Client: An aspartate on a strand of my target, a DUF2087 domain-containing protein, faces arginines from an antibody Fv. What does this site want?

The target: MEDNKMTESEMKFRDATIRNFFDKEGRLKSIPGQKKKKLVLLEHLISKLNAENQYTEKEINAFIKQYHDDFCTIRREFIVQGFMDREDNMYRINGREMWTKWEELK

The starting Fv: VH: EVQLVESGGGLVQPGGSLRLSCATSGYTSKNLRMHWMRQAPGKGLEWVAGIRFADGRKSHNQRFMDRFTISVDKSTSTAYMQMNSLRAEDTAVYYCARTVFTAEDYYLRGMDVWGQGTLVTVSS VL: DIQMTQSPSSLSASVGDRVTITCRASQDIDDDLNWYQQKPGKAPKLLIYYASKLQSGVPSRFSGSGSGTDYTLTISSLQPEDFATYYCQQNLMTPYTFGQGTKVEIK

Folding the sequences together gives this model.
């Protein structure tokens, strides 16, 4: 966020996606099928974690379960899309340069 | 198709240095990790170090950290291993290999592509 | 470091035999275990990853099983091209460690 400012159109898309896919309690209603929306959701969830921490698999599972029961799918997406890395049986948040960025998709 | 080509092996005296190179023809993923393994004649495989290609994040076998250093040059799609203070017991074939994540797995796959290896001989 | 111990160190078998090779880790590795095949003068080739997943292009006569500390590679019907050395490798914790190898020889 500090390196790039989002356009008004991008902020509207992000905010609408969050509004549409999270309920009033903040739980995820469903995992979006569309990649761009899914990335917005994944980035939103990652923002709730401490970027300086390392997490066990149990800790990541418990975190995701607060929002959605299918924690395996979301945890896998964190790795595949470059939000997190897993090494030495620990999960850590990658620098933003590693993330698949929804703003760069059409 | 991804190919890995090692180079830089050869004959060197004890206490000498070599730099090994691993060039890839198919850099395609942010999750690409490159690894160096070695195999002494008639012996098994030993992992030496690994590096995430996109940002240069390293992992080392601590047995070698004081003498062997891994790096990447993204502009030439090449990983390197600088080997210093070489000893006779470092004589081995050195392989590079890759690992990547896939959408089907949330763990790294094994080393699915290997180079042909480059021989390092440390002898008087 | 996690030690990986293979059994046996070598075996002799005939074409068509069922072959099993075991690999024991010094601690639980959560199925993060790969199997490789290596022929003389060649680089290793990945056969199985994550204990039981078959790598693309590998014949179905190869299979992996196990959990925790004990893992097995099985070749259901040995073929002439399967005479090689086989290695297990844990991928859970650095340094990533290999077993000492199992040489499969023709009888």

Consultant: All structures and binding outcomes here are computed, not measured. Numbering runs sequentially along each chain. Binder residues carry VH or VL, and the rest, like that aspartate, Asp85, are the target's.

Client: Does VH Arg33Asn/Tyr107Asp disrupt association with the target?

Consultant: Yes, predicted association falls far below the start. VH Arg33 forms salt bridges with Asp85 and Glu87, while VH Tyr107 hydrogen-bonds to Glu57 and rests against Arg86. The mutant has no reliable placement, but losing positive charge and adding negative charge near these acids probably hurts.

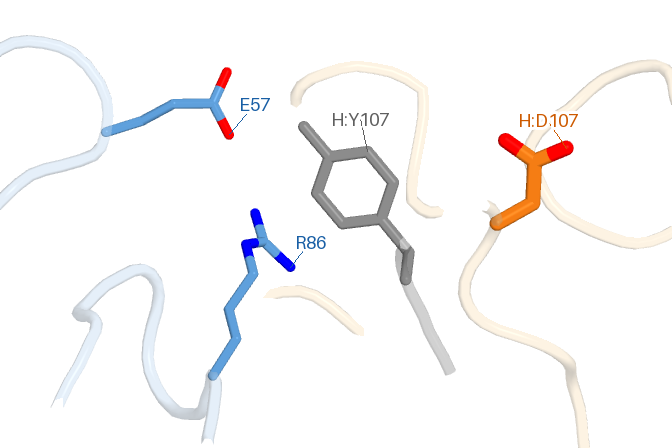
VH Tyr107Asp overlaid on the earlier pose, with the old side chain gray, the new one orange, and target Glu57 and Arg86 blue. These views use one predicted model apiece and draw its polar contacts as dashes; some don't hold up in repeat predictions, and the text doesn't count them.

Client: How would VH Asp55Pro/Arg57Lys change engagement?

Consultant: It greatly weakens modelled engagement, leaving the pose uncertain. VH Asp55 lies against Met98 and VH Arg57 against Arg92, each near a like charge. Proline may distort their loop, though this design cannot separate the mutations.

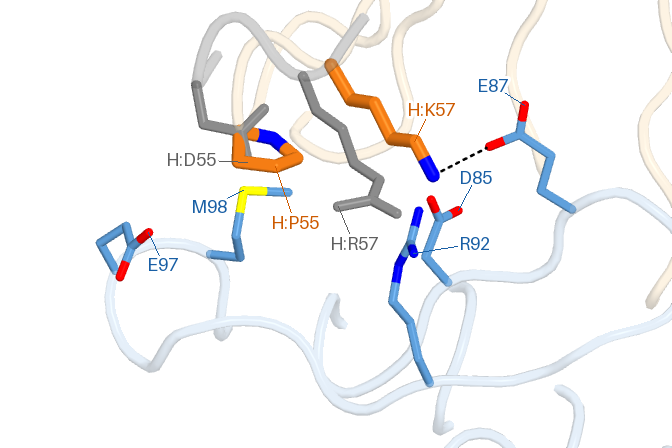
VH Asp55Pro/Arg57Lys with target Asp85, Glu87, Arg92, Glu97 and Met98.

Client: What does VH Arg33Gly/Glu104Asp do to affinity?

Consultant: It sharply reduces predicted affinity, and no dependable complex emerges. VH Glu104 only grazes Arg76, so the likelier cause is that glycine cannot replace the salt bridges of VH Arg33.

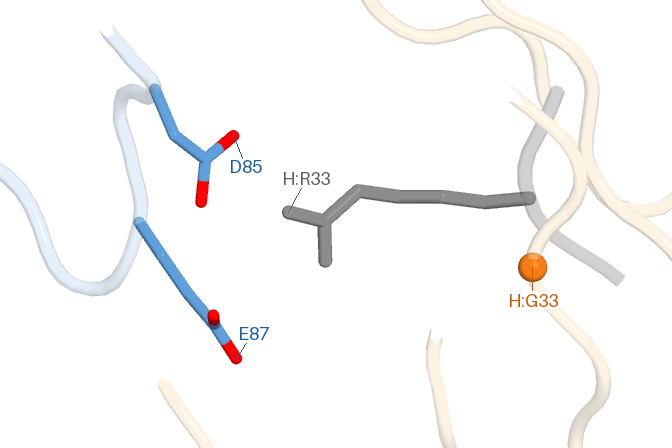
VH Arg33Gly with target Asp85 and Glu87.

Client: Does VH Arg33Asn/Ala54Leu disrupt association?

Consultant: Yes, severely in the prediction, with no trustworthy pose. Leucine might crowd Met98, which VH Ala54 touches, but the recurring suspect is the missing arginine: asparagine is short and uncharged.

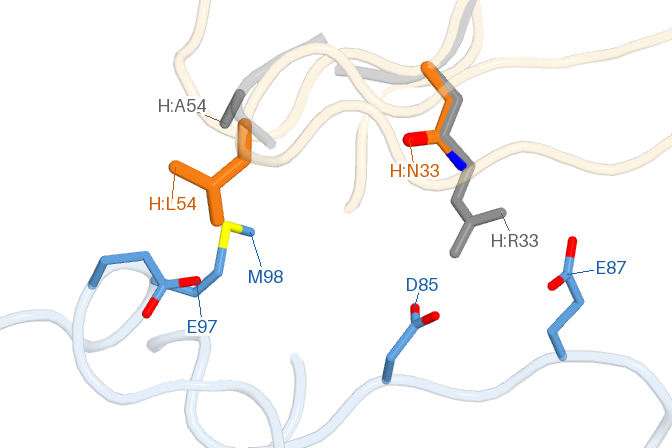
VH Arg33Asn/Ala54Leu overlaid on the earlier pose, with target Asp85, Glu87 and Met98.

Client: How would VH Ala103Leu with VL Asp30Tyr change engagement?

Consultant: It weakens computed engagement, so the start remains the running best. VH Ala103 brushes Arg76 and Val80, and VL Asp30 has no lasting contact. The mutant's placement is uncertain, and such faint contacts don't explain the loss.

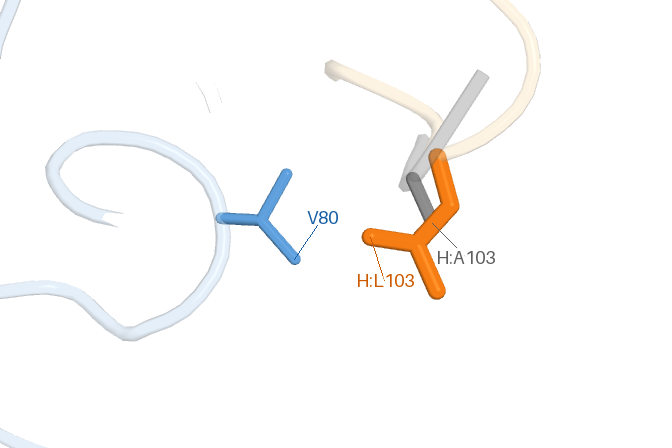
VH Ala103Leu with target Val80.

Client: What does VH Asn31Leu with VL Asp32Glu do to affinity?

Consultant: It raises predicted affinity, and both mutations enter the running best. VH Leu31 trades a hydrogen bond to Val80's backbone for packing against that nonpolar residue, while the longer VL Glu32 keeps the salt bridge to Arg86. Either could help. Elsewhere, VH Lys30 gains a hydrogen bond to Thr100, and VH Arg57 and VH Tyr107 lose packing.

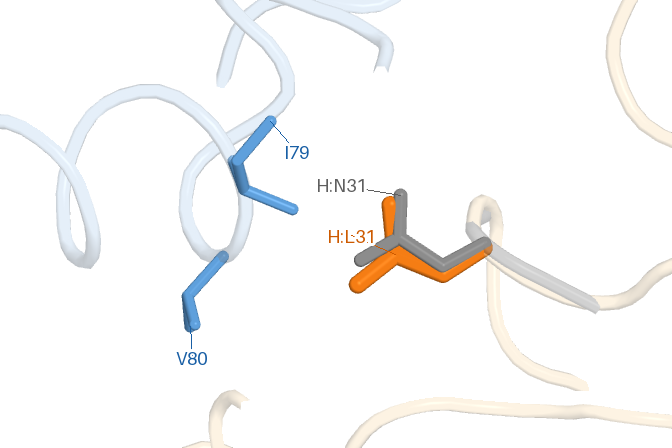
VH Asn31Leu with target Ile79 and Val80.

Client: Does adding VH Arg57Lys/Leu108Asp disrupt association?

Consultant: No, predicted association is about the same, so neither is kept. VH Lys57 gains a salt bridge to Asp85 but stays near positive Arg92, and VH Asp108 loses leucine's faint touch on Arg86. Lysine's tolerance here points to proline as the earlier problem.

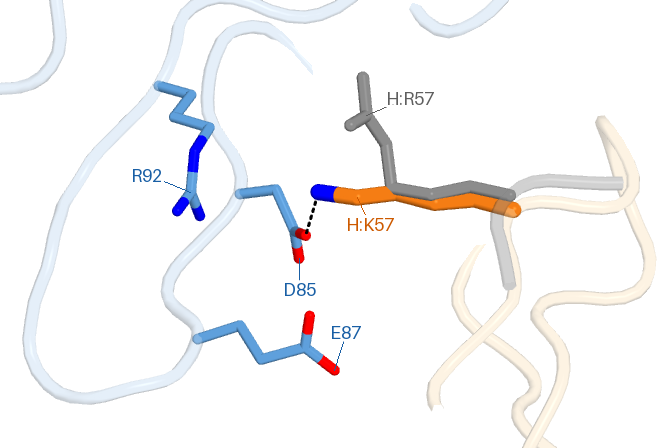
VH Arg57Lys with target Asp85, Glu87 and Arg92.

Client: How would VH Arg57Ser/Tyr106Ser change engagement?

Consultant: It leaves modelled engagement roughly unchanged, and the running best stands. VH Ser57 removes the like charge beside Arg92 without forming a stable contact, and VH Ser106 meets Arg76 as tyrosine does. Neither large side chain seems essential.

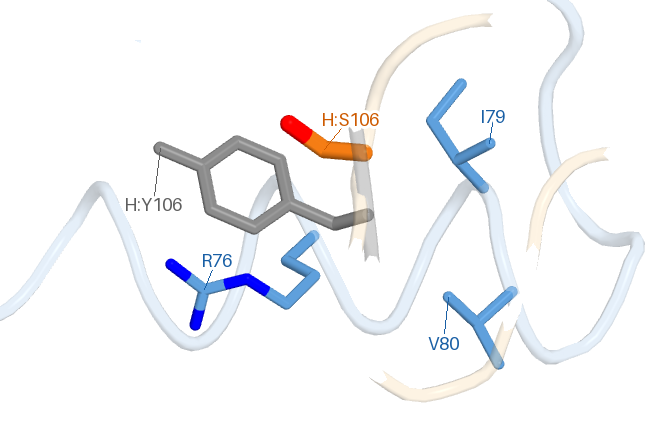
VH Tyr106Ser with target Arg76, Ile79 and Val80.

Client: What does VH Lys30Met/Arg52Asp/Tyr106Gln do to affinity?

Consultant: It greatly reduces expected affinity, with no convincing pose. In the running best, VH Lys30 hydrogen-bonds to Thr100 and the backbones of Gln81 and Met98, which methionine's side chain cannot reproduce. VH Tyr106 leans on Arg76. VH Arg52 salt-bridges Asp85, hydrogen-bonds to Asn94 and lies against Met98, so reversing its charge plausibly repels Asp85.

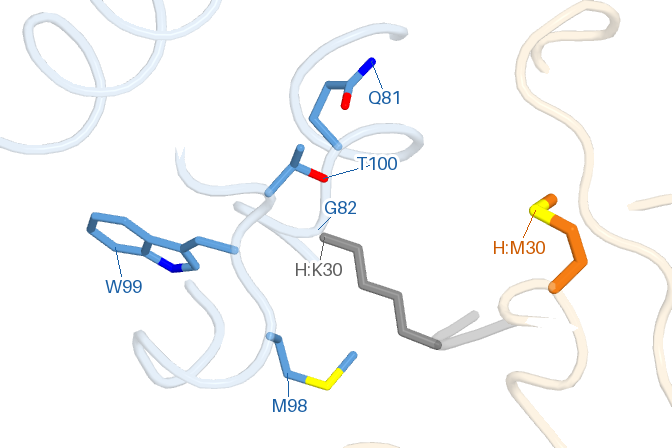
VH Lys30Met overlaid on the earlier pose, with target Gln81, Met98, Trp99 and Thr100.

Client: Does VH Ala103Lys/Leu108Val disrupt association?

Consultant: No, computed association is essentially unaffected, and neither carries forward. Glancing contacts with Val80 and Arg86 disappear, while VH Arg57 settles back against Arg92. Both mutated side chains look peripheral.

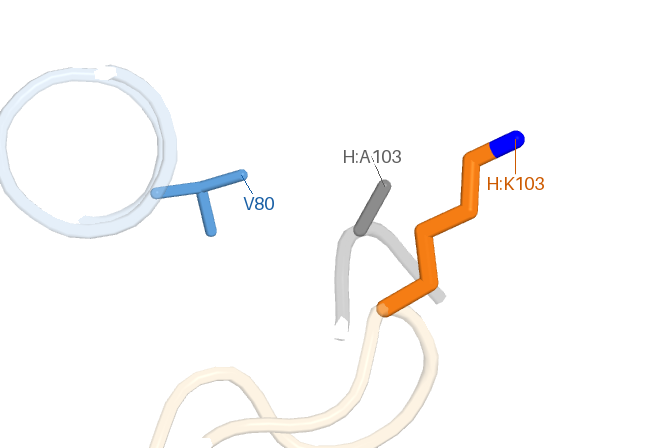
VH Ala103Lys with target Val80.

Client: How would VH Arg52Tyr with VL Thr94Asn change engagement?

Consultant: It weakens predicted engagement drastically, leaving the new contacts unknown. Tyrosine lacks the charge that VH Arg52 offers Asp85. Asparagine may also upset the close fit of VL Thr94, which hydrogen-bonds to Asp88 through both backbone and side chain.

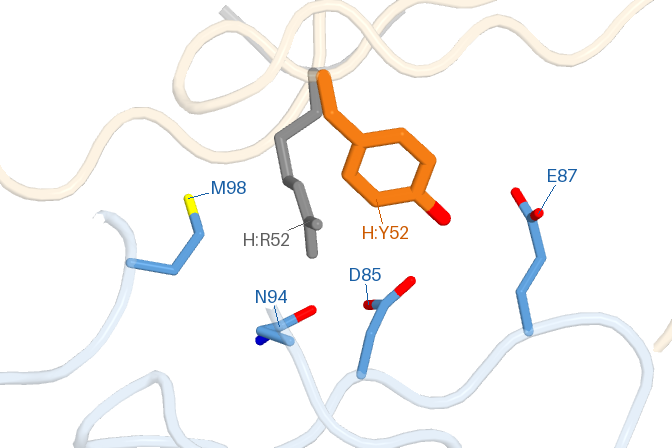
VH Arg52Tyr overlaid on the earlier pose, with target Asp85, Glu87, Asn94 and Met98.

Client: What does VH Arg52Ile with VL Leu92Tyr do to affinity?

Consultant: It reduces modelled affinity steeply, without a reliable complex. Isoleucine can neither pair with Asp85 nor hydrogen-bond to Asn94. VL Leu92 packs against Asn89 and shares a backbone hydrogen bond with it, which tyrosine might disturb, but losing VH Arg52 is the common thread.

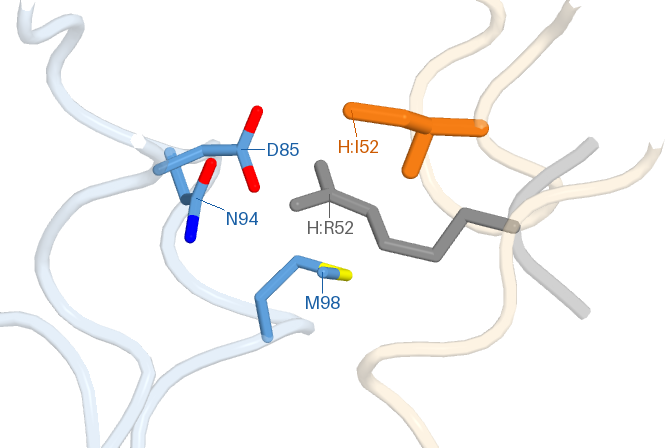
VH Arg52Ile with target Asp85, Asn94 and Met98.

Client: Does VH Phe101Tyr/Met111Phe with VL Met93Leu disrupt association?

Consultant: No, predicted association stays about level, and the running best holds. VH Tyr101 loses phenylalanine's packing on Ile79, VH position 111 makes no stable contact either way, and VL Leu93 takes methionine's place against Asp88. A new salt bridge from VH Arg57 to Glu87 and renewed packing of VH Tyr107 on Arg86 may offset the loss.

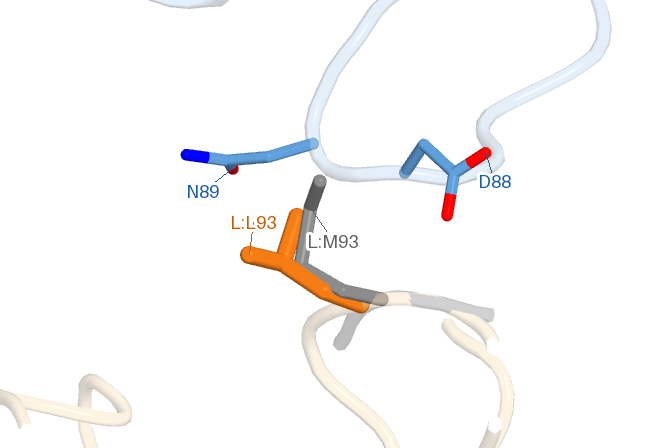
VL Met93Leu with target Asp88 and Asn89.

Client: How would VH Ala54Gly/Thr102Val with VL Met93Leu change engagement?

Consultant: It strengthens computed engagement, and all three join the running best. VH Gly54 eases off Met98, VH Val102 loses a slight touch on Val80, and VL Leu93 stays against Asp88. Elsewhere, hydrogen bonds to Thr100 and Asn89 vanish, but VH Phe101 gains packing on Val80 and VL Asp30 no longer sits near negative Glu57. The benefit may be indirect.

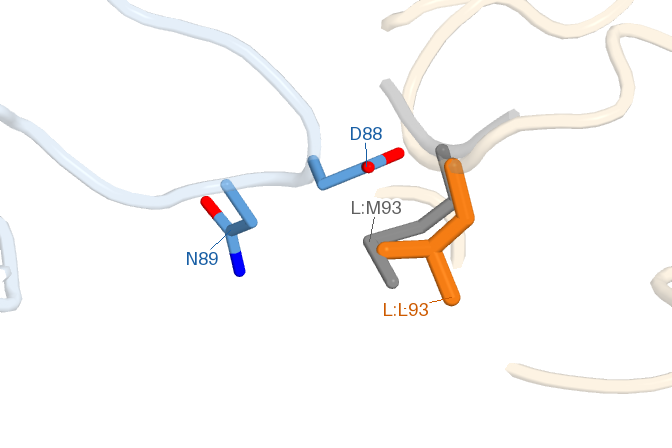
VL Met93Leu with target Asp88 and Asn89.

Client: What does VH Thr28Ile/Phe101Val do to affinity?

Consultant: It raises predicted affinity, making this the running best. VH Phe101 spans Arg76, Ile79 and Val80, whereas valine meets only Val80. VH position 28 has no persistent contact before or after. A compact nonpolar group may suit this helix, but the contacts alone don't explain the gain.

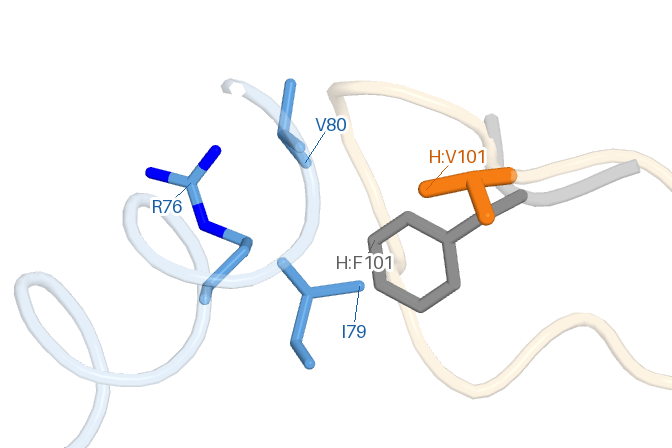
VH Phe101Val with target Arg76, Ile79 and Val80.

Client: Does VH Val101Tyr/Val102Ser with VL Thr94Ser disrupt association?

Consultant: Yes, modelled association is weaker. VH Tyr101 exchanges Val80 for Ile79 and a hydrogen bond to Arg86's backbone, while VH Ser102 loses a marginal Val80 contact. VL Ser94 keeps the hydrogen bonds to Asp88 but, lacking threonine's methyl, loses the packing. Elsewhere, VH Tyr106 gives up Arg75 and gains Val80, and VL Tyr96 bonds to Asp88. The new contacts apparently don't repay the losses.

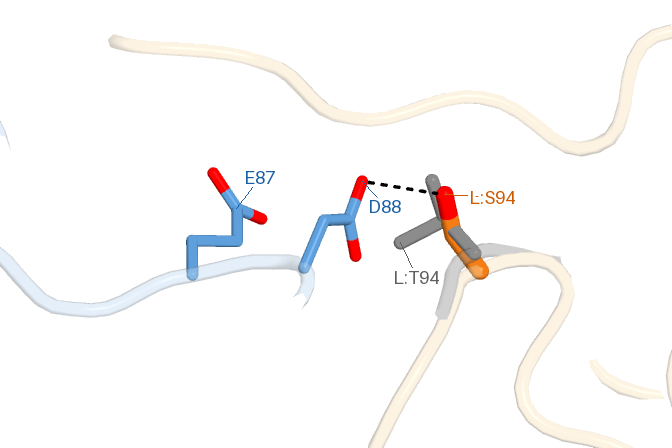
VL Thr94Ser with target Glu87 and Asp88.

Client: Which design is best overall?

Consultant: The one carrying VH Thr28Ile/Asn31Leu/Ala54Gly/Phe101Val/Thr102Val and VL Asp32Glu/Met93Leu. It is predicted to bind far better than the start, with a confidently modelled interface.

Its sequence: VH: EVQLVESGGGLVQPGGSLRLSCATSGYISKLLRMHWMRQAPGKGLEWVAGIRFGDGRKSHNQRFMDRFTISVDKSTSTAYMQMNSLRAEDTAVYYCARTVVVAEDYYLRGMDVWGQGTLVTVSS VL: DIQMTQSPSSLSASVGDRVTITCRASQDIDDELNWYQQKPGKAPKLLIYYASKLQSGVPSRFSGSGSGTDYTLTISSLQPEDFATYYCQQNLLTPYTFGQGTKVEIK

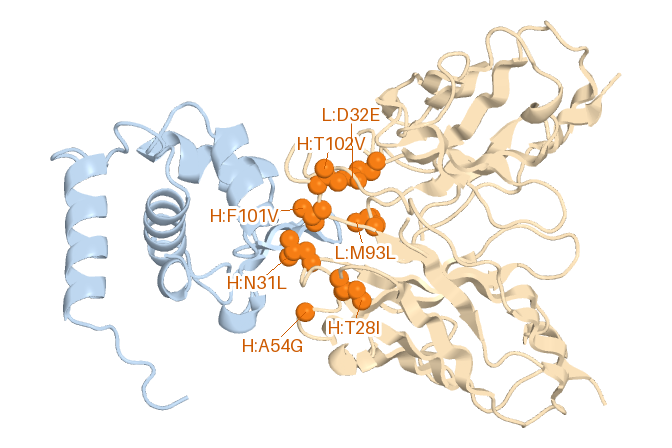
The whole final complex, with the target pale blue, the binder pale orange, and side chains that differ from the start as orange spheres.

Client: So what does this target want from a binder?

Consultant: The predictions favor matching the strand's charges: VH Arg33 and VH Arg52 at the acidic patch of Asp85 and Glu87, and an acid at VL position 32 facing Arg86. They favor VL Thr94 bonding to Asp88, with leucines at VL positions 92 and 93 against that loop, and VH Lys30 reaching the backbone around Met98. Near Val80 they lean toward aliphatic side chains such as VH Val101, although every gain comes from combined mutations.

VH positions 57, 106 and 108 appear tolerant. The changes to avoid, on these predictions, are replacing VH Arg33 or VH Arg52 and, less certainly, putting proline at VH position 55.